# Side-chain swaps in a minibinder against an Alistipes DMP19 domain

The site on the DNA mimic protein DMP19 C-terminal domain-containing protein from Alistipes poses a mixed chemical problem. Aromatic and aliphatic side chains, which favor burial, lie among charged and polar groups, which need water or a partner. A binder, here an 80-residue minibinder, has to accommodate both. All structures and outcomes below are computed predictions, and none is confirmed by experiment.

Target sequence: MWNFFEKLCHEGHRSEPGAETESQEGEALYDRIWSSLEEKGICNERGCPEGLTHGERLFYVTRVVEDEVRECGFFGLCYNRHAHLLEPAVRYFRELGAVRRADIVERARRVLEGIESPCCEHATEEDEAKIDALQTEYQSLDENYEAMLLGYVKSHPEEFPA

Starting binder: SMEAVLKILEDKLEELFRKKGVNVVKVKAFPDDDNLYVIAIDENGNEHLLIVSREEADRKANYVDSMIVYKLEKMILASQ

This is the structural model for those sequences.
């Protein structure tokens, strides 16, 4: 069996060293905010929908980058046309205190900028090795991003009108 | 079964196209010993073929599905 087919059947599973879902209440709050953002529209290559608060932008951008990097890595994020989110993600992760995520994302962004094509189609073996190492580093973090994000939401209720 | 795995892949690729707003009617995927063949059928009935080697698919397993969608999308756009 091809490794690709084996991974596809498992749909990938998350390893969460140090990451935990806080509580049923925290998860419900997350879901409510995410649903609200989906109703307002999707941030795309040209920006986010008008009327998003700073907190809503921070929530959306960091969540998309987190999910994409963990699911399909930085190359997958690029092929999914989310590379434009990396620059603001660096700033937003730092604002959350997720400084190690911010560092890795910035280093990945620099590598991706050096590759011809917005989707890194012409990545060299060296570029692939650099990006793979950064993805591994990201996935091995014990930084509790989910707790930092929920803490931010709870401390900035005026930015999340629902 | 291989049939089930290929259906999972086809459904995933069709969903990725839909999320990007690319009008793909159907995706067909089939492998041989060495390659994965992926065909996207666009709304005009045109077929677009991408071939991915086993080595590349296994090496890029985390994102090869996203790569396939991206490359097929470019073929579809270039055909218009």
């Amino acid at each position: 069996m091809w490794n690709f087919f084996e991974k596809l059947c498992h749909e990938g599973h998350r390893s969460e060293p140090g990451a935990e879902t806080e509580s049923q209440e925290g998860e419900a709050l997350y879901d409510r905010i995410w649903s609200s953002l989906e109703e307002k529209g999707i941030c795309n290559e040209r920006g986010c929908p008008e009327g998003l608060t700073h907190g809503e932008r921070l929530f959306y951008v960091t969540r998309v980058v987190e999910d994409e990097v963990r699911e399909c890595g930085f190359f997958g994020l690029c092929y999914n046309r989310h590379a434009h989110l990396l620059e603001p993600a660096v700033r937003y992760f730092r604002e959350l205190g997720a400084v190690r995520r911010a560092d890795i994302v910035e280093r990945a962004r620099r590598v991706l900028e050096g590759i011809e094509s917005p989707c890194c189609e012409h990545a060299t073996e060296e570029d692939e090795a650099k990006i793979d190492a950064l993805q591994t580093e990201y996935q091995s973090l014990d930084e509790n991003y989910e707790a930092m994000l929920l803490g931010y939401v709870k401390s900035h209720p005026e930015e999340f009108p629902a | 079964s291989m049939e089930a795995v290929l259906k999972i892949l086809e459904d995933k690729l069709e969903e990725l196209f839909r999320k990007k707003g690319v009008n793909v009617v159907k995706v067909k995927a089939f492998p041989d010993d060495d390659n994965l063949y992926v065909i996207a059928i666009d709304e005009n009935g045109n077929e677009h073929l991408l071939i991915v080697s086993r080595e590349e698919a296994d090496r890029k397993a985390n994102y090869v599905d996203s790569m396939i969608v991206y490359k097929l999308e470019k073929m579809i756009l270039a055909s218009q």

Every swap is made in the binder, on the best design so far.

## D58V+V64W+K74Y

Under D58V+V64W+K74Y, predicted binding is worse. Binder Asp58, in helix 2, packs against target Trp2 and Asn3 and hydrogen-bonds to the backbone of Asn3 and Phe4. Valine cannot accept such bonds and touches only Phe4. Binder Trp64 meets target Phe5 instead of Phe4, Tyr74 forfeits a salt bridge to target Glu121, and the binder's Leu6 and Leu9 lose their packing. Any of these losses could contribute, and the starting design stays.

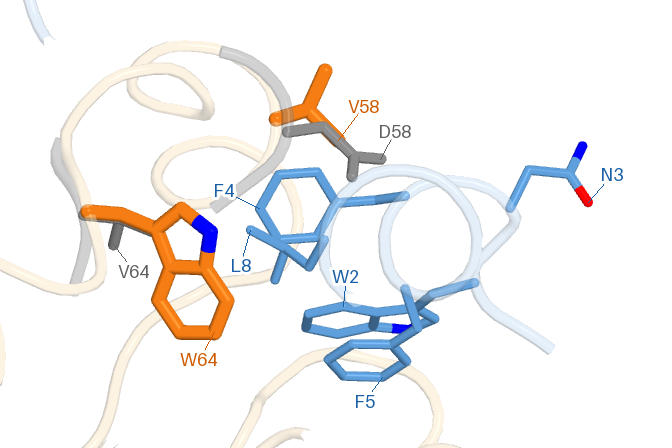
D58V and V64W near target Trp2, Asn3, Phe4 and Phe5, with old side chains gray, new ones orange and target residues blue. Throughout, dashed lines are the polar contacts of just the one model drawn; some don't hold up in repeat predictions, and the text doesn't count them.

## V5A+N35G+M67F

Engineered into the starting design, V5A+N35G+M67F is predicted to loosen binding. Binder Val5, in helix 1, covers target Phe5, Leu8 and Cys9, whereas alanine reaches only Phe5. Binder Pro31 also loses Phe5. Gly35 still just grazes target Trp2, and Phe67 keeps methionine's contact with target Tyr79. Thinner nonpolar packing is a plausible cause, and the swaps are dropped.

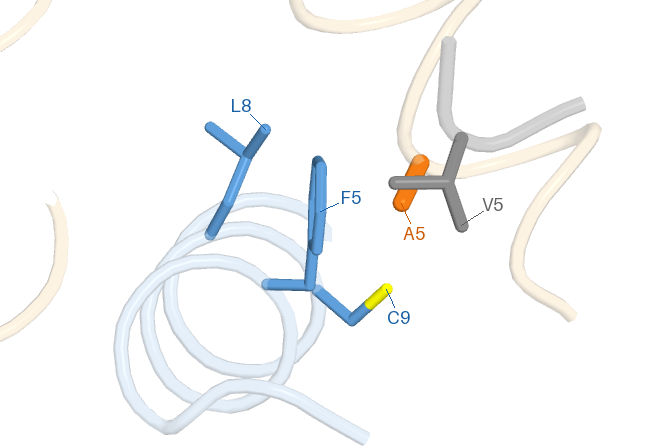
V5A beside target Phe5, Leu8 and Cys9.

## M67H+Y70K

When M67H+Y70K is introduced, predicted binding is greatly weakened, and no reliable bound structure emerges. In the starting design, both binder residues project from helix 3 onto target Tyr79, and Tyr70 also lies against target Arg81 and Cys119. Lysine removes a flat ring and may bring positive charge near that arginine, although histidine could share the blame. Neither is kept.

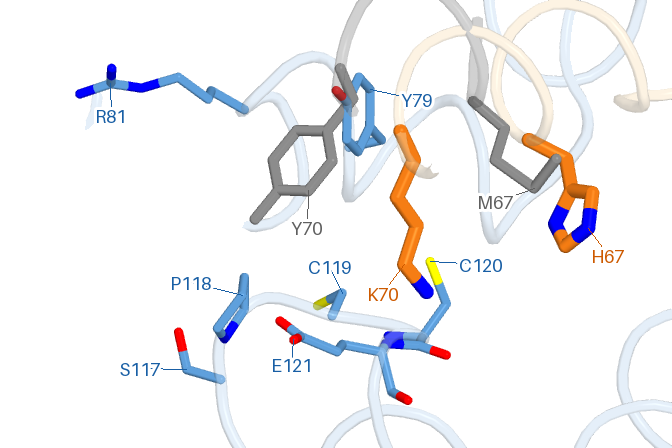
Y70K and M67H near target Tyr79, Arg81 and Cys119.

## D32E+L36P+A57L

The prediction for D32E+L36P+A57L is essentially no change in binding. Binder Leu36, in strand 2, packs against target Trp2 and Phe5, while proline only brushes Phe5. Leu57 loses alanine's contacts with target Trp2 and Phe4, and Glu32 has no lasting partner. The binder shifts, bringing its Leu9 onto target Phe5 in place of Phe4. The contacts do not explain why so much lost packing is tolerated. The starting design remains the best so far.

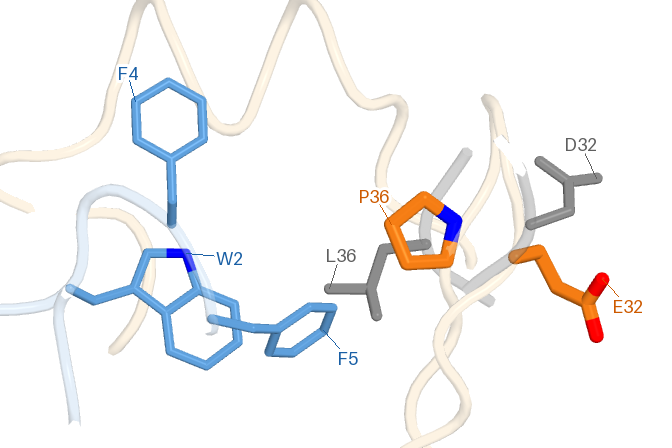
L36P and D32E near target Trp2, Phe4 and Phe5.

## D33Y+D58Y+Y70N

Once D33Y+D58Y+Y70N is made, the binder is expected to grip far more loosely, and it has no dependable modelled placement. Binder Asp33 only skims target Trp2, but the other swaps remove the Asp58 carboxylate that bonds to the target backbone and the Tyr70 ring that rests on target Tyr79. Either removal could be costly, and the set is discarded.

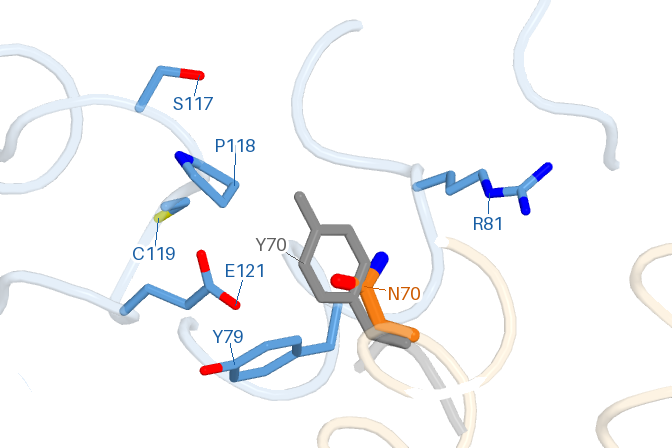
Y70N near target Tyr79, Arg81 and Cys119.

## R54K+D58A+K60L

The R54K+D58A+K60L variant sharply reduces predicted affinity and yields no trustworthy complex. All of these positions lie in binder helix 2, where Arg54 packs against target Trp2 and Lys60 hardly reaches target Glu128. Alanine cannot reproduce the bonds from binder Asp58 to the start of a target helix, where exposed backbone NH groups typically welcome a carboxylate. That loss is the likeliest cause, though it is not isolated. The swaps are dropped.

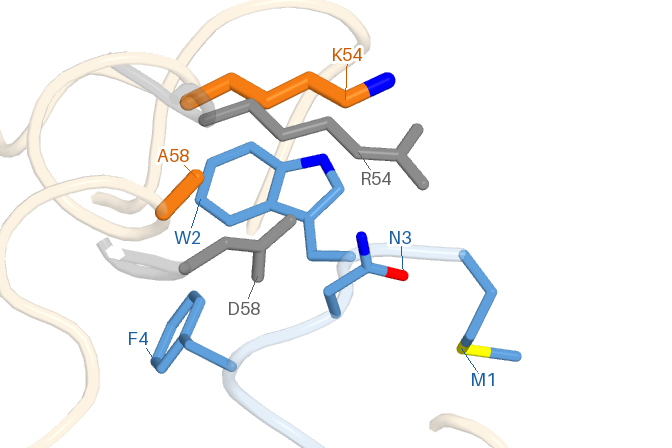
D58A and R54K beside target Met1, Trp2, Asn3 and Phe4.

## N62D+Y70F

Under N62D+Y70F, predicted binding is better. In the loop before binder helix 3, Asn62 packs against target Cys72, whereas aspartate forms a salt bridge with target Lys7 and a hydrogen bond with Gln135. Binder Phe70 retains target Tyr79 and Cys119 but loses Arg81, so the tyrosine hydroxyl appears dispensable. The new polar contacts may outweigh a new proximity between binder Asp65 and the like-charged target Glu11, but the credit cannot be divided between the swaps. Both are carried forward.

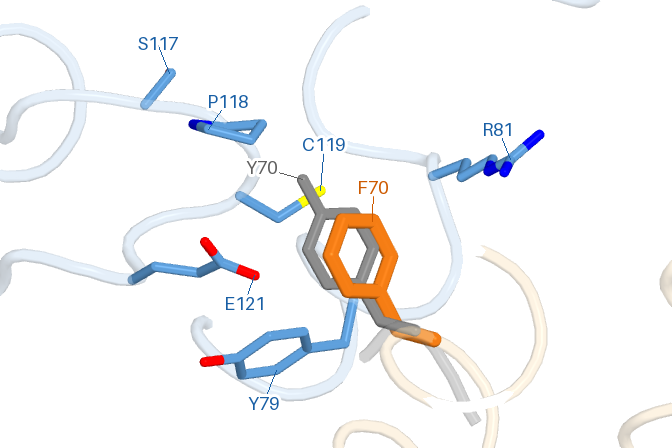
Y70F near target Tyr79, Arg81 and Cys119.

## A57M+Y63K

Engineered into the best design so far, A57M+Y63K is predicted to loosen binding severely, leaving no credible bound arrangement. Binder Tyr63 spreads its ring over target Phe75, Gly76 and Tyr79, a surface poorly suited to a charged, flexible lysine. Methionine might crowd target Trp2 and Phe4, but leucine at binder position 57 is tolerated in another combination, which points more toward the lost ring. Neither swap is retained.

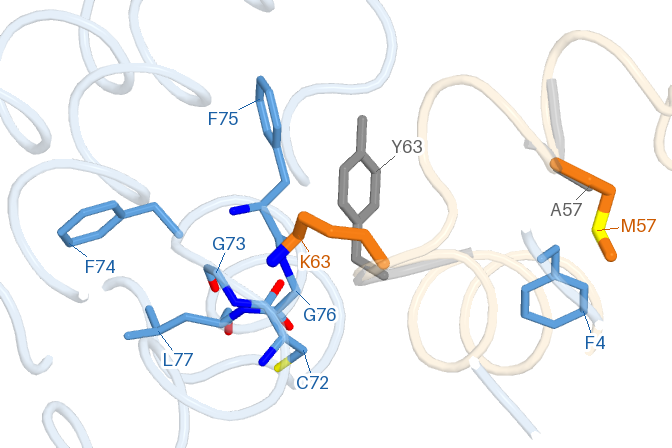
Y63K and A57M, overlaid on the earlier design's pose, near target Phe4, Cys72, Phe75 and Gly76.

## K20R+P31A+M67K

When K20R+P31A+M67K is introduced, predicted binding improves. Binder Arg20, like lysine, hydrogen-bonds to the backbone of target Tyr79 and packs against Arg81 despite their shared charge. Binder Ala31, in strand 1, keeps target Phe5 but gives up Trp2, and Lys67 lies along target Tyr79 as methionine does. With no new partner, the contacts leave the gain unexplained. The whole set is carried forward.

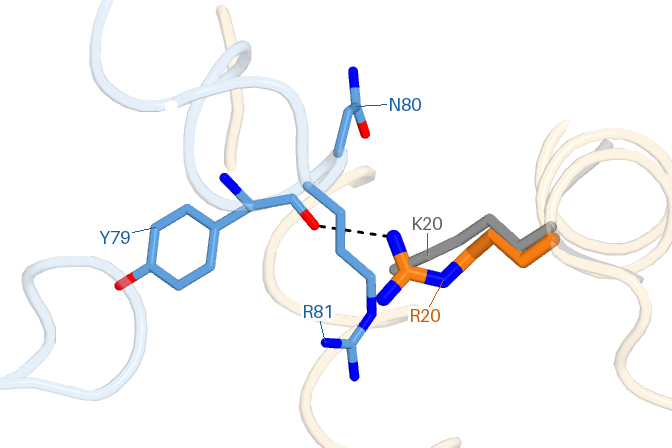
K20R beside target Tyr79, Asn80 and Arg81.

## L16K+K74E

The prediction for L16K+K74E is enhanced binding. Binder Lys16 brushes target Asn80, where leucine has no stable contact. Glu74 abandons the salt bridge to target Glu121, but binder Lys71 takes it up, and Phe70 regains target Arg81. A bridge from binder Lys60 to target Glu128 disappears. The rearrangement along helix 3 may account for the gain, and it suggests that Glu121 can be served from more than one position. Both swaps are adopted.

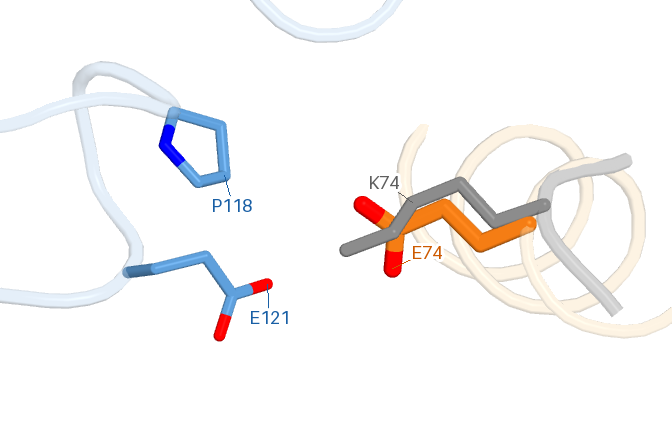
K74E near target Pro118 and Glu121.

## F30Y+E43K

Once F30Y+E43K is made, the binder is expected to grip about as tightly as the best design so far. Neither binder position, 30 in strand 1 or 43 in a loop, touches the target consistently before or after. An added hydroxyl and a reversed charge seem to matter little away from the interface, and they are not kept.

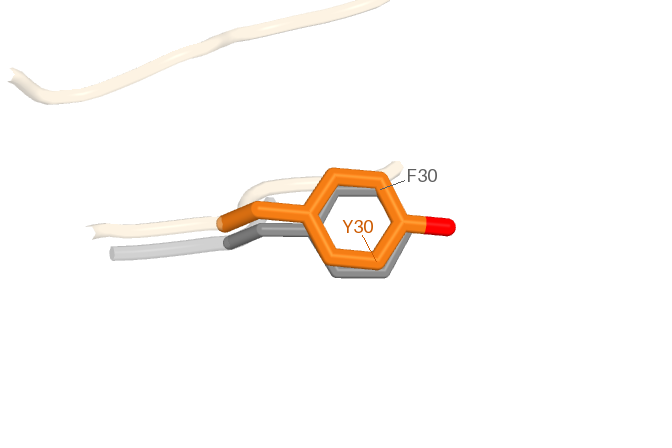
F30Y, with no target residue close enough to be drawn.

## V5Q+N35D

The V5Q+N35D variant is neutral for predicted affinity. Binder Gln5 preserves valine's contacts with target Phe5 and Cys9 and adds Met1, while Asp35 remains marginal to target Trp2. Binder Lys12 gains target Leu8 as Ala31 loses Phe5. Set beside the alanine design, this suggests that reach matters more than strict hydrophobicity at position 5. The best design so far is unchanged.

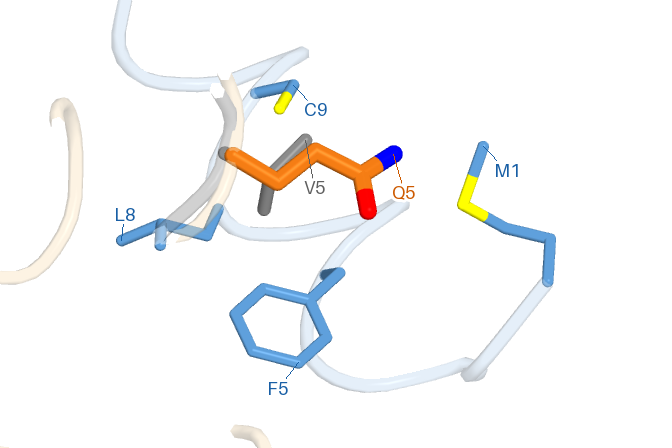
V5Q beside target Met1, Phe5, Leu8 and Cys9.

## E15K+A61L

Under E15K+A61L, predicted binding is essentially unaffected. In the binder's loop, Leu61 extends alanine's contact with target Phe4 to Asn3 and Lys7, while position 15 stays out of contact. Binder Lys12 now approaches target Lys7, and Asp65 moves away from target Glu11, exchanging one like-charge pairing for another. The extra packing brings no evident benefit, and the swaps are set aside.

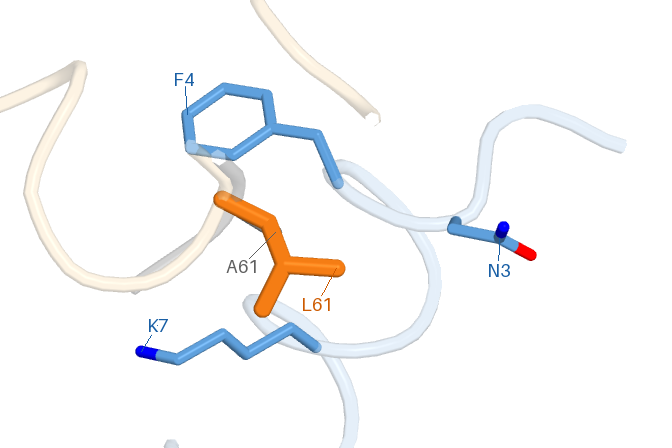
A61L beside target Asn3, Phe4 and Lys7.

## N35M+F70I

Engineered into the best design so far, N35M+F70I is predicted to loosen binding greatly. Binder Phe70 spans target Tyr79, Arg81 and Pro118, but isoleucine reaches only Tyr79. Met35 remains peripheral to target Trp2, and a restored bridge from binder Lys60 to target Glu128 does not compensate. Together with the lysine and asparagine designs, this suggests that position 70 needs a broad aromatic face. The pair is dropped.

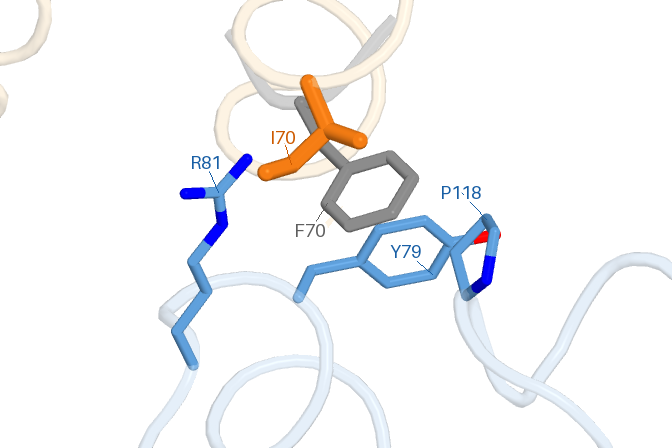
F70I beside target Tyr79, Arg81 and Pro118.

## R20Y+N35L+Y63L

When R20Y+N35L+Y63L is introduced, predicted binding is much weaker. Binder Leu63 holds target Phe75 but loses Gly76 and Tyr79. Binder Tyr20 rests on target Asn80, giving up arginine's bond to the Tyr79 backbone and its packing on Arg81, while Leu35 stays marginal. New bonds from binder Arg54 to the target Met1 backbone and from binder Lys60 to target Asp132 do not rescue the design. Losses around target Tyr79 probably dominate, and the swaps are discarded.

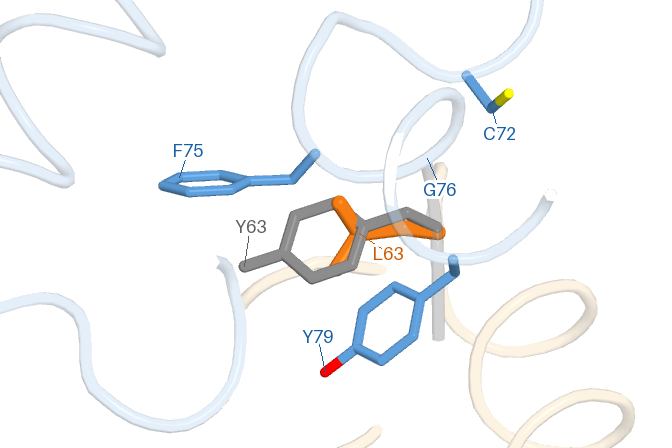
Y63L beside target Cys72, Phe75, Gly76 and Tyr79.

## R54K+K67M

The prediction for R54K+K67M is no appreciable effect on binding. Binder Lys54 still packs against target Trp2, and Met67 against target Tyr79. Unless the effects cancel, either long, flexible chain serves at each position. R54K therefore seems an unlikely cause of the earlier collapse alongside D58A, and M67K an unlikely source of the earlier gain. Neither swap is adopted.

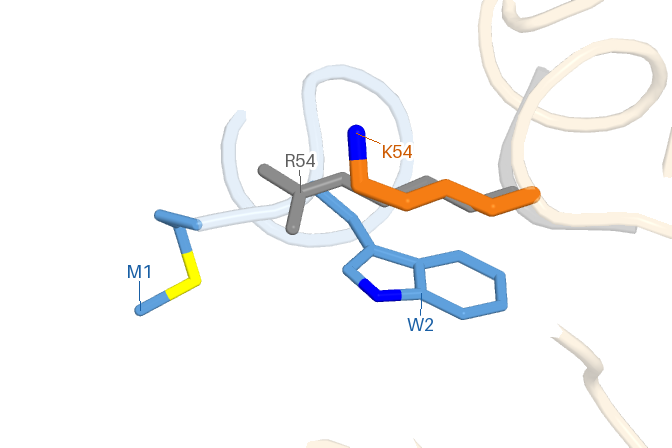
R54K beside target Met1 and Trp2.

## The resulting design and what the target favors

The best design overall carries L16K+K20R+P31A+N62D+M67K+Y70F+K74E. Its predicted binding is far better than that of the starting design, and its interface is modelled with confidence.

Final binder: SMEAVLKILEDKLEEKFRKRGVNVVKVKAFADDDNLYVIAIDENGNEHLLIVSREEADRKADYVDSKIVFKLEEMILASQ

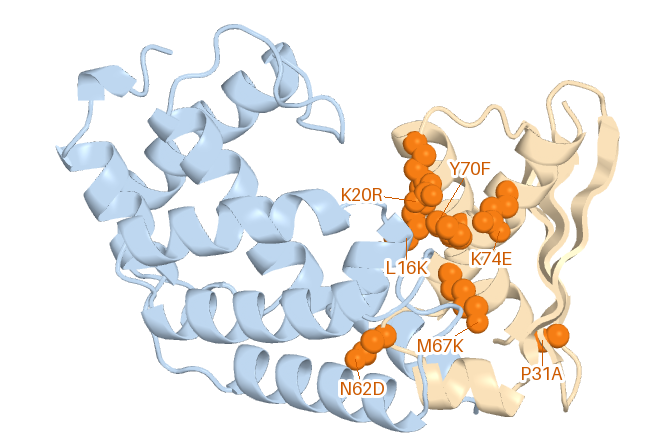
The final complex, with the target pale blue, the binder pale orange and side chains that differ from the start as orange spheres.

The predictions favor a binder that covers two aromatic patches. At target Trp2, Phe4 and Phe5, they favor mostly nonpolar packing from binder positions 2, 5, 6, 9 and 64, with more reach than alanine at 5, and an aspartate at 58 to bond to the target backbone. Around target Tyr79, they favor tyrosine at binder position 63, phenylalanine or tyrosine at 70, methionine or lysine at 67, and arginine or lysine at 20 as a hydrogen-bond donor.

Polar contacts complete the modelled interface. Binder Asp62 bonds to target Gln135 and binder Ser66 to target Asn80, while the binder's Lys12, Arg59, Lys71 and Glu73 pair with the target's Glu11, Glu128, Glu121 and Arg81, respectively. Some salt bridges come and go between designs and appear less decisive than the rings.

The predictions disfavor replacing Asp58 or putting nonaromatic side chains at 63 or 70, and they show no reward for extra bulk at 57 or 61. Because every swap is tested in combination, these preferences are inferences from recurring patterns.